Substitutions in a nanobody against a MoaF-like protein

A binder faces a mixed chemical problem on this MoaF-like domain-containing protein from Bacteroidota. The site is made of strands bearing aromatic and aliphatic side chains, interspersed with acids and bordered by largely polar loops. Covering the greasy parts can release water favorably, but any charge buried along the way needs a partner.

The target sequence was: MEAQGQPFRKIETGILTLDVPKSPYPAIGKRVEVDFGEISFVLDFKDQEQMNFKGQNGAMDSVAYTATEIAPNVYMVYWHEPHVGDSVVHIQDFTQSVVYKNITSRNGEFLHLKGTLKIVN

The starting nanobody was: QVQLVESGGGLVQPGGSLRLSCAASGFTFSLSSMYWVRQAPGKGPEWLSHMDWGNGNTKYTDSVKGRFTISRDNAKNTLYLQMNSLKPDDTAVYYCVARSIEYFGLQYWGQGTQVTVSS

A model of the two together, with the target as the first chain:
Amino acid sequence: MEAQGQPFRKIETGILTLDVPKSPYPAIGKRVEVDFGEISFVLDFKDQEQMNFKGQNGAMDSVAYTATEIAPNVYMVYWHEPHVGDSVVHIQDFTQSVVYKNITSRNGEFLHLKGTLKIVN
Amino acid sequence: QVQLVESGGGLVQPGGSLRLSCAASGFTFSLSSMYWVRQAPGKGPEWLSHMDWGNGNTKYTDSVKGRFTISRDNAKNTLYLQMNSLKPDDTAVYYCVARSIEYFGLQYWGQGTQVTVSS
């Protein structure tokens, strides 16, 4: 069985370099509320490279982030928090308003959360 | 104000047991991953064990696996370390360390409690 007459679409593989998203990441210049139940955050996407986040107790930090579209309206958004050595990955689904969060700490914590997300102005 | 206060250390013979406690206040204990760390004289800190917040998953370094047990009581804001089959090499100051997701994983350290294993 084969795709006669259809070109094979090549999937680019290798090290994923940081690219500045052109226009598809919908939260640039906006805030995203993420709610994981017992804990929630506001993510303020200042531009294509910088995000500030604020916890429910008012603590704040700032990181360089990358957002990569991995399916229509679904983004892998990730960053490293140099103050504490945590690495964070979100999978943000703006169609279903769902976010998955993975945290890996340099000390061996490996945490997984599922929550809701909402873009706010 | 975050406080972590360890207790339960002391002098014990090889093969003996001790139970350390760490009383916590000033933060939401249930949203914190909790660690035991020890530092022997002239050595760097050794991260022995931790318990993740939420799911309670535990990990141990090889040197203590099977002998030490980490546990927590969220209702009492207390972390424990049960230490069995103690060896002279376990002699150290033992610290409780908290990492709260509310403070984006910043580490808070107690003042430590001395454990001395000697005949």

Residues are numbered sequentially along each chain, not by an antibody scheme. All structures and binding outcomes here were computed, not measured. At each step a script made substitutions in the reference, meaning the best design so far, and the variant was compared with it. Substitutions always refer to the binder.

The first step combined Gly54Ser and Thr58Lys in CDR2 with Gln107Leu in CDR3. Only Gln107 had reached the target, brushing its Asn107. With these introduced, binding was predicted to weaken. The variant had no reliable docked structure, so the contacts offered no explanation, and the starting design remained the reference.

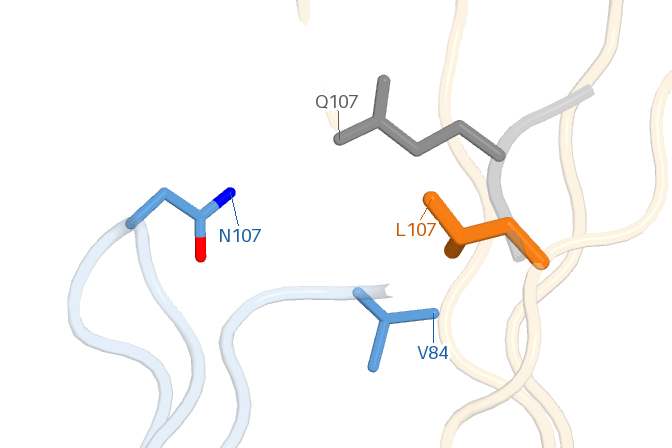
Gln107Leu near target Val84 and Asn107, with the old side chain gray, the new one orange and target residues blue. Each close-up shows one of several predicted models, with close polar atoms joined by dashes; some don't hold up in repeat predictions, and the text doesn't count them.

Glu102Leu came next, at a CDR3 residue that had a backbone hydrogen bond with target Asn57. Here the substitution lowered predicted binding and was dropped. Its placement was uncertain. Leucine has the same backbone groups, so the cause may have been a greasy side chain in a position suited to a polar one.

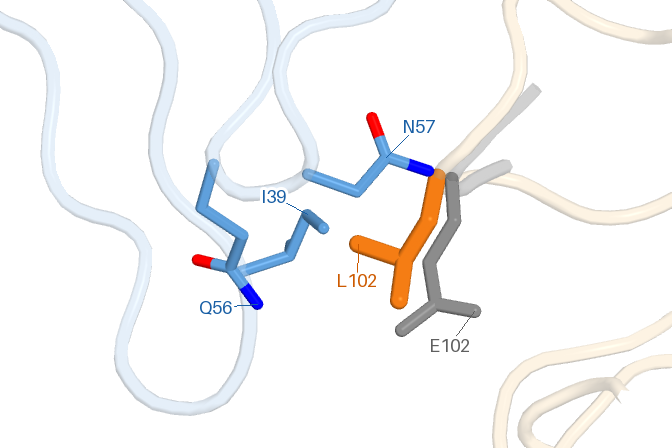
Glu102Leu, laid onto the earlier design's pose, with target Ile39, Gln56 and Asn57.

Ser33Pro, Asp52Ser and Tyr103Gly were then tried together. Ser33 in CDR1 had hydrogen-bonded to target Glu109, Asp52 had lain against that like-charged residue and target Leu111, and Tyr103 had grazed target Asn57. The set left the nanobody a weaker binder in the model. No convincing complex emerged, though proline could not have supplied serine's hydrogen bond.

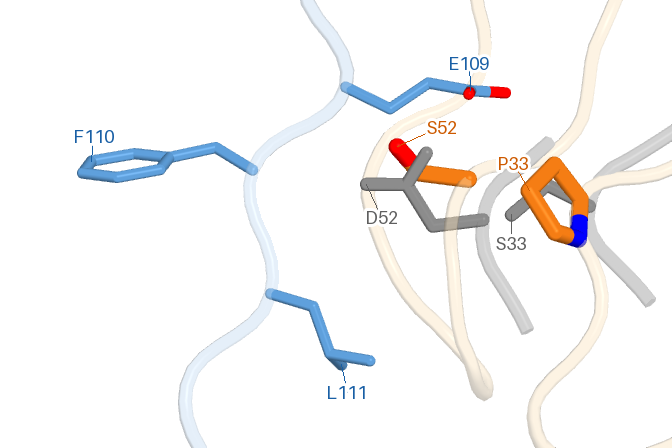
Asp52Ser and Ser33Pro beside target Glu109, Phe110 and Leu111.

The next step made Ser33Trp, Glu102Asp and Leu106Ser. The old residues had, respectively, bonded to target Glu109, bonded through the backbone to target Asn57, and skimmed target Val84. Once these were introduced, predicted binding improved, and all three entered the reference.

Trp33 spread across target Ile103, Ser105, Glu109, Phe110 and Leu111 and hydrogen-bonded to the Phe110 backbone. Asp102 rested on target Ile39, while Ser106 still hardly met the target. Nearby, binder Ser30 gained a hydrogen bond to target Glu38, and binder Leu31 moved from that acid to target Ile39 and Leu113. A broad ring with a polar NH plausibly suited this mixed strand surface, although its contribution was not isolated.

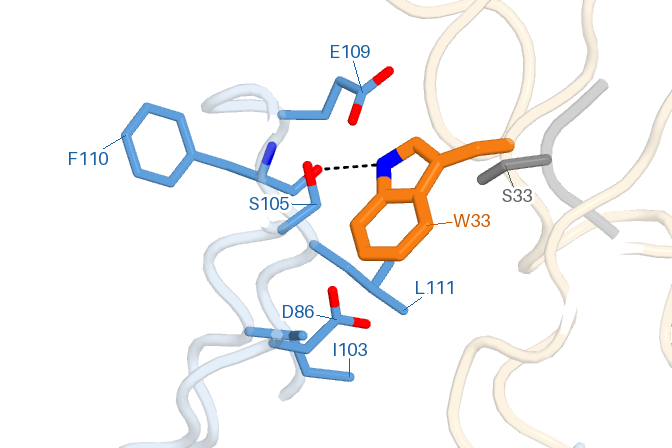
Ser33Trp with target Ile103, Ser105, Glu109, Phe110 and Leu111.

Thr28Val, Ser30Arg and Phe104Pro followed. Thr28 and Ser30 in CDR1 had both met target Glu38, and Phe104 in CDR3 had covered target Phe41, Phe53, Ala59, Met60 and Asp61. Here the trio reduced computed binding and was set aside. Val28 still touched Glu38 and Arg30 formed a salt bridge with it, but Pro104 only brushed target Asn57, Ala59 and Val84. Leaving the aromatic patch uncovered may have outweighed the new ion pair.

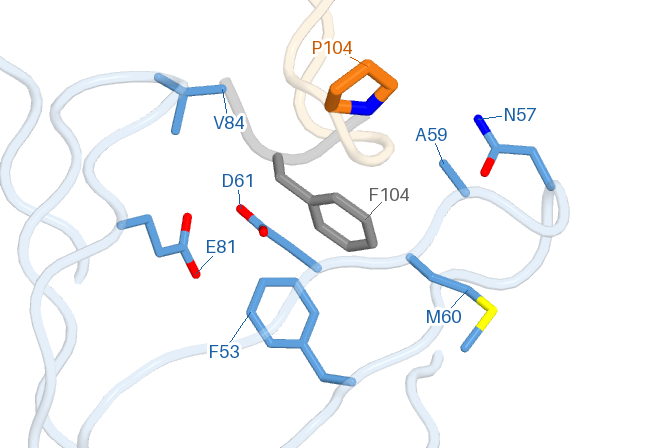
Phe104Pro with target Phe53, Asn57, Ala59, Met60 and Val84.

Another step joined Thr28Arg, Tyr103Lys and Phe104Asn. Thr28 had touched target Glu38, Tyr103 now lay on target Asn57 and Ala59 with a hydrogen bond to the former, and Phe104 occupied the aromatic patch. The changes left a far weaker predicted binder, which was rejected. It found no dependable pose, perhaps because polar side chains had replaced two rings used for packing.

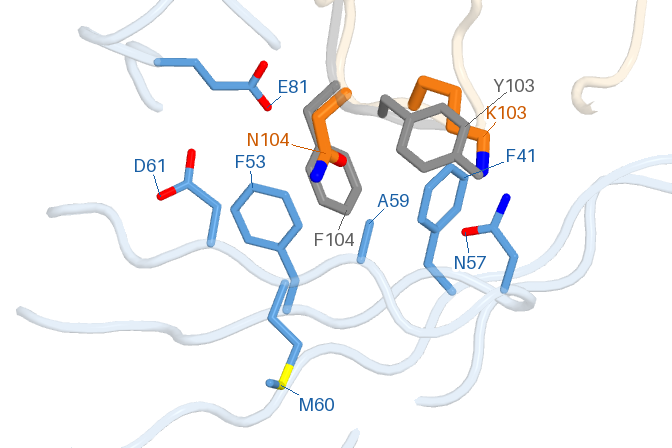
Phe104Asn and Tyr103Lys, laid onto the earlier design's pose, with target Phe41, Phe53, Asn57 and Ala59.

Ser30Arg was next paired with Arg99Trp and Asp102Ser. Ser30 had bonded to target Glu38, Arg99 in CDR3 had formed a salt bridge with target Asp86, and Asp102 had leaned on target Ile39. With this set, modelled binding weakened sharply, and the reference stood. The complex was unresolved, but removing the counter-charge for Asp86 was a reasonable suspect.

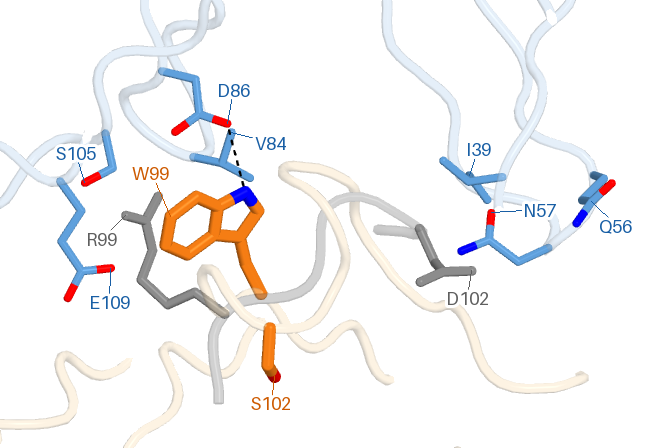
Arg99Trp and Asp102Ser with target Ile39, Asn57, Asp86 and Glu109.

Phe104Pro was then tested alone, replacing the ring that lay over target Phe41, Phe53 and their neighbors. Here it lowered predicted binding greatly and was not kept. No trustworthy structure resulted. In this background, the smaller and more constrained proline apparently could not stand in for phenylalanine.

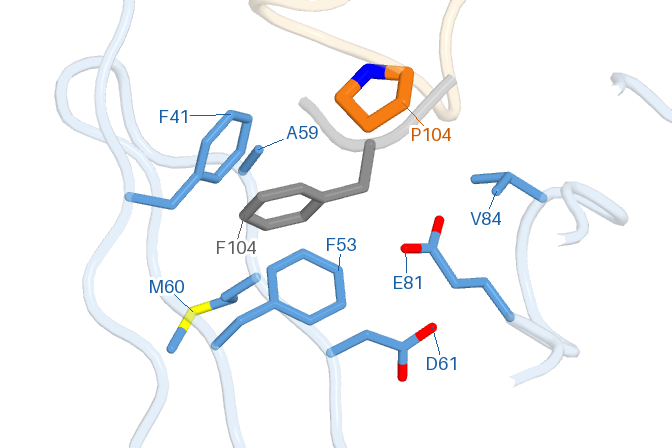
Phe104Pro with target Phe41, Phe53, Ala59, Met60 and Asp61.

Trp33Ser and Ser106Leu restored two starting residues, alongside Trp53Phe in CDR2. Trp33 had spanned the target surface from Ile103 to Leu111, Trp53 had touched target Leu111 and His112, and Ser106 had grazed target Val84. This left the nanobody a weaker binder by prediction, so nothing was adopted. Ser33 bonded to target Glu109, binder Phe53 met target Phe110 and Leu111, and Leu106 settled against Val84. Those contacts probably did not make up for the area Trp33 had covered.

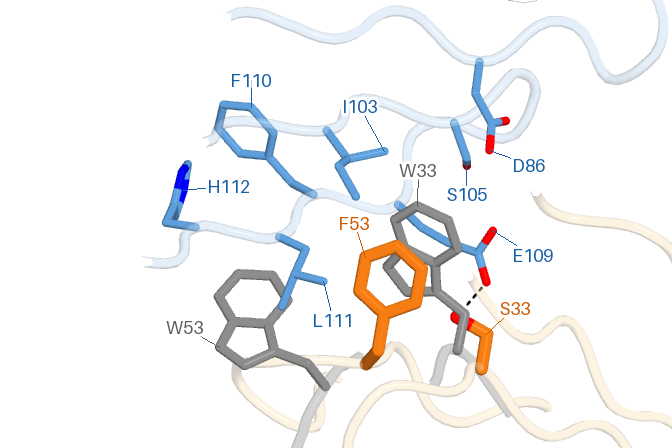
Trp33Ser and Trp53Phe with target Ile103, Glu109, Phe110, Leu111 and His112.

Gly105Arg changed a CDR3 residue that had lightly touched target Val84 and Asp86. When it was introduced, computed binding weakened greatly, and it was discarded. The model could not place the variant with confidence. Despite the nearby acid, there may have been no room for arginine, or the loop may have needed glycine's backbone freedom.

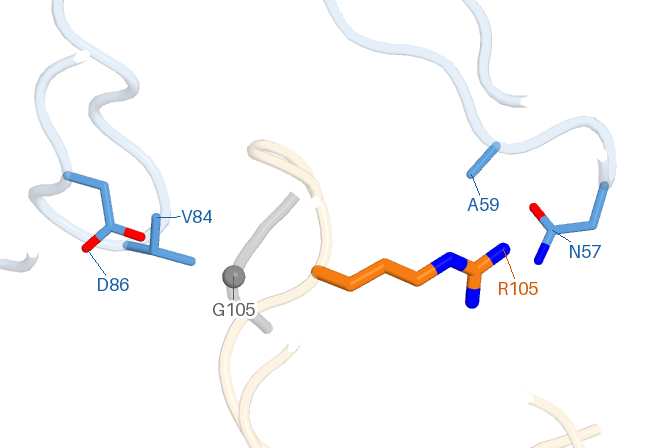
Gly105Arg, laid onto the earlier design's pose, near target Val84 and Asp86.

The following step combined Ser30Arg, Phe104Pro and Gln107Asp. Ser30 had bonded to target Glu38 and Phe104 had covered the aromatic patch, while Gln107 had no lasting contact. Here the substitutions raised predicted binding greatly, and this variant became the reference.

Arg30 formed a salt bridge with target Glu38, and Asp107 formed another with target Arg106. Binder Tyr35 gained hydrogen bonds to target Arg106 and Asn107, although Trp33 lost its hold on target Phe110. This time Pro104 sat on target Phe41, Phe53, Gly55, Ala59 and Met60. Proline had fared poorly both alone and with Val28 and Arg30, so Asp107 may have anchored the loop where proline could fit. The value of a substitution evidently depended on its company.

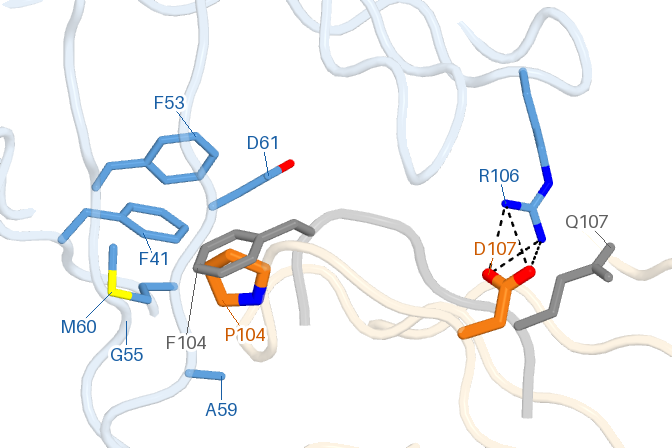
Phe104Pro and Gln107Asp with target Phe41, Phe53, Gly55, Ala59, Met60 and Arg106.

Asp52Tyr, Gly54Asn and Gly105Asp came next. Asp52 had sat against target Glu109, Gly54 had made no steady contact, and Gly105 had skimmed target Met60, Asp61, His83 and Val84. They left a much weaker modelled binder and were dropped. No clear binding arrangement appeared, though an acid replacing Gly105 could have brought both crowding and repulsion.

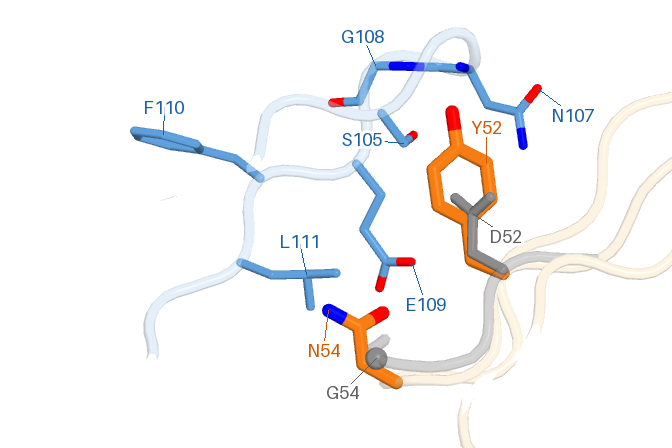
Asp52Tyr and Gly54Asn, laid onto the earlier design's pose, near target Glu109, Phe110 and Leu111.

Thr28Leu, Gly54Ile and Pro104Val then added branched hydrocarbon. Thr28 had barely reached target Glu38, Gly54 had been free, and Pro104 had occupied the aromatic patch. With them in place, predicted binding fell steeply, and the reference was retained. Leu28 remained marginal, Ile54 reached target Leu111, and Val104 covered much the same patch. These contacts did not explain the loss; altered loop conformations were one possibility.

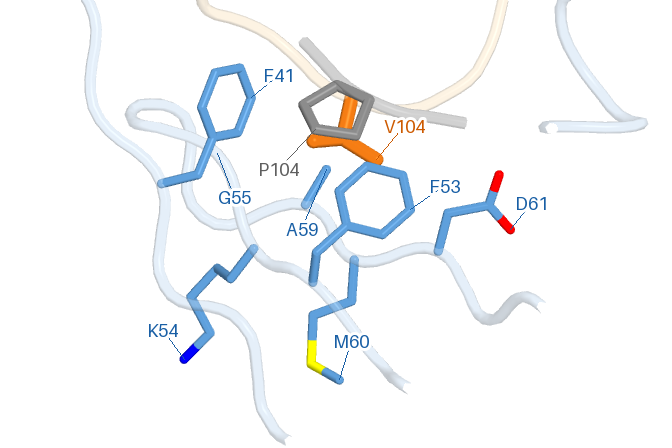
Pro104Val with target Phe41, Phe53, Gly55, Ala59 and Met60.

Tyr35Leu altered a single CDR1 residue, which had rested on and hydrogen-bonded to target Arg106 and Asn107. Here the change lowered computed binding greatly and was rejected. Leu35 only grazed Arg106. Lacking tyrosine's reach and hydroxyl, it probably could not engage this polar loop.

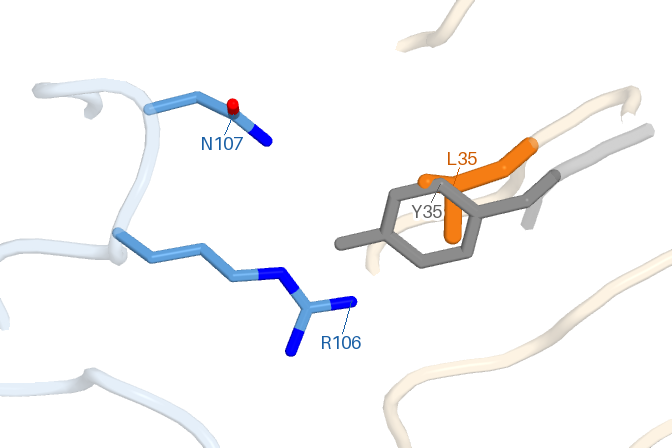
Tyr35Leu beside target Arg106 and Asn107.

A further step made Leu31Ile, Asp52Ser and Tyr103Phe. Leu31 had touched target Ile39, Asp52 had adjoined target Glu109, and Tyr103 had lain on target Asn57 and Ala59. The result was a weaker predicted binder, which was not carried forward. Ile31 kept its contact and Ser52 exchanged a like-charge encounter for a hydrogen bond to Glu109, but Phe103 retained only Asn57. Any relief of repulsion was apparently too small to offset the other changes.

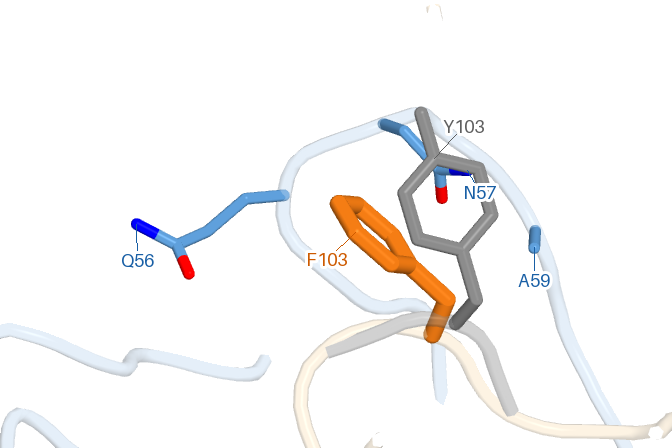
Tyr103Phe with target Gln56, Asn57 and Ala59.

Ile101Tyr, Asp102Thr and Gly105Phe all fell in CDR3. Ile101 had contacted target Ile39 and Ile103, Asp102 had a backbone hydrogen bond with target Asn57, and Gly105 had lain lightly near target Val84. On their introduction, modelled binding weakened greatly, and they were abandoned. The pose was uncertain, and two added rings may have overcrowded the loop.

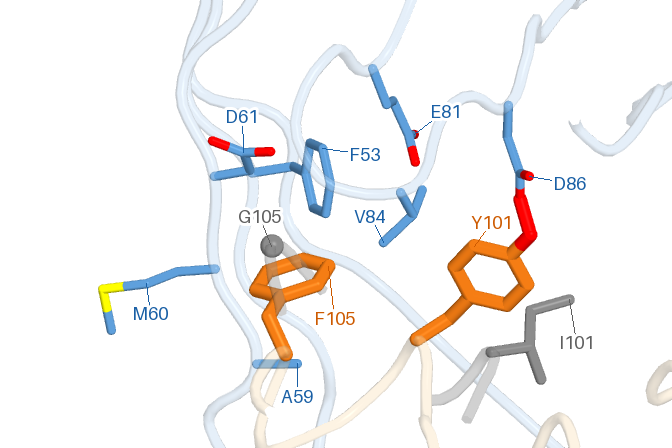
Ile101Tyr and Gly105Phe with target Phe53, Met60, Asp61, Val84 and Asp86.

Asp52Lys, Pro104Ser and Gly105Tyr replaced the acid beside target Glu109, the proline on the aromatic patch and its lightly touching neighbor. Here predicted binding dropped sharply, leaving the reference unchanged. Without a credible complex, there was no telling whether lysine paired with Glu109. As with every other replacement of Gly105, the added side chain may have disrupted the loop.

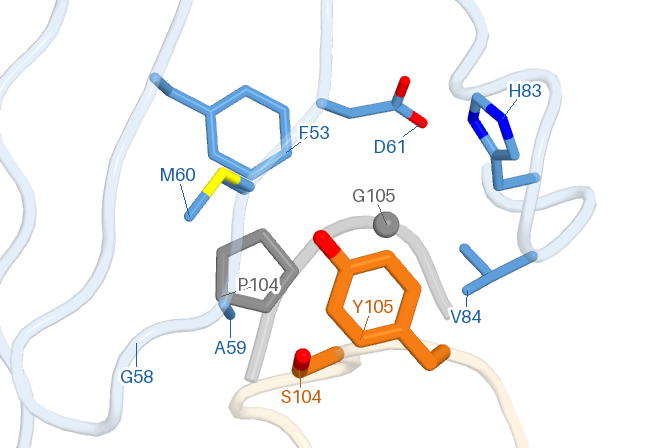
Pro104Ser and Gly105Tyr with target Phe53, Ala59, Met60, His83 and Val84.

Trp33Ser, Tyr35Ser and Ile101Tyr were tried next. Trp33 had covered target Ile103, Ser105 and Leu111 while bonding to Glu109, Tyr35 had held target Arg106 and Asn107, and Ile101 had met target Ile39 and Ile103. The set left a far weaker binder in the calculation and was discarded. Ser33 scarcely reached Glu109, Ser35 lost steady contact, and Tyr101 lay on Ile103 and Leu111. One new ring seemingly could not replace the two lost from CDR1.

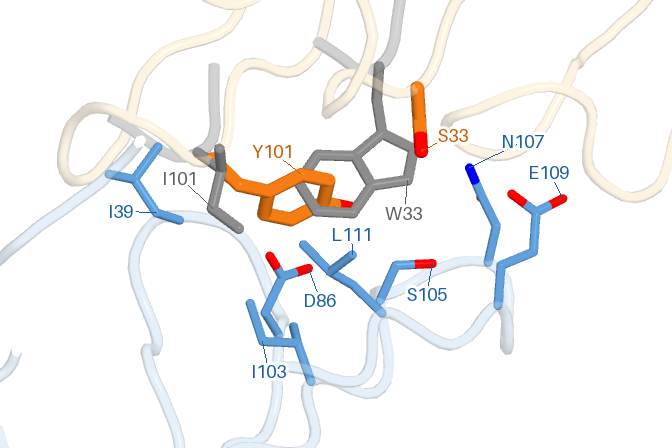
Ile101Tyr and Trp33Ser with target Ile39, Ile103, Ser105, Glu109 and Leu111.

Trp53Met replaced a CDR2 ring that had rested on target Leu111. With this substitution, predicted binding improved, and it joined the reference. Met53 itself made no steady contact, but binder Ile101 gained Leu111 and binder Asp52 no longer pressed on target Glu109. Removing bulk may have let the neighboring residues settle more favorably.

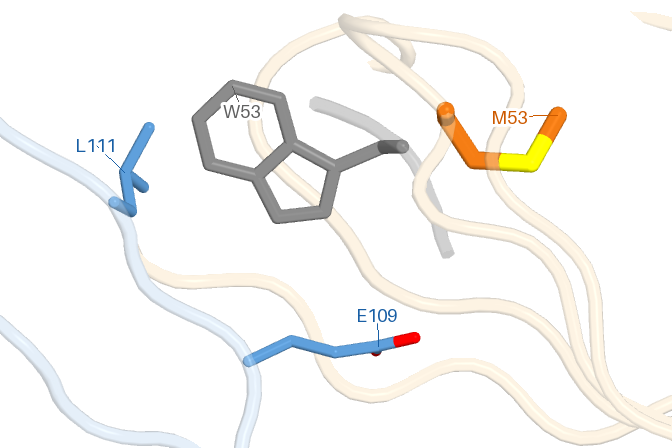
Trp53Met near target Glu109 and Leu111.

That variant was the best overall, with a confidently modelled interface and far better predicted binding than the start. It carried Ser30Arg, Ser33Trp, Trp53Met, Glu102Asp, Phe104Pro, Leu106Ser and Gln107Asp.

Its sequence was: QVQLVESGGGLVQPGGSLRLSCAASGFTFRLSWMYWVRQAPGKGPEWLSHMDMGNGNTKYTDSVKGRFTISRDNAKNTLYLQMNSLKPDDTAVYYCVARSIDYPGSDYWGQGTQVTVSS

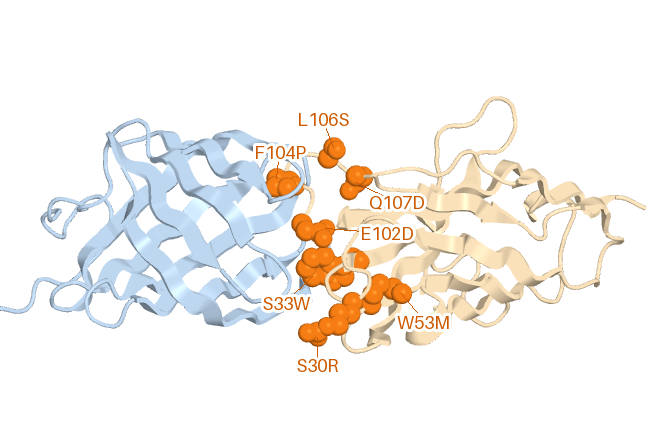
The whole final complex, with the target pale blue, the binder pale orange and side chains that differ from the start as orange spheres.

The predictions favored a binder that covered the target's nonpolar strands while pairing the charges around them. They favored a broad ring at binder position 33 over target Ile103 and Leu111, and tyrosine at 35 to hydrogen-bond with target Arg106 and Asn107. Aliphatic side chains at binder positions 31 and 101 covered target Ile39 and Leu111, and binder Tyr103 lay on target Asn57 and Ala59. Position 104 suited a nonpolar ring against target Phe41 and Phe53, with proline favored only alongside Arg30 and Asp107. The preferred charges were binder Arg30 opposite target Glu38, binder Arg99 opposite target Glu81 and Asp86, and binder Asp107 opposite target Arg106.

In the binder, the predictions argued against shrinking Trp33 or Tyr35, putting leucine at 102 and adding a side chain at Gly105, and they preferred methionine to tryptophan at 53. Variants that replaced Gly54 or Arg99 also fared poorly, though those substitutions were never tested alone.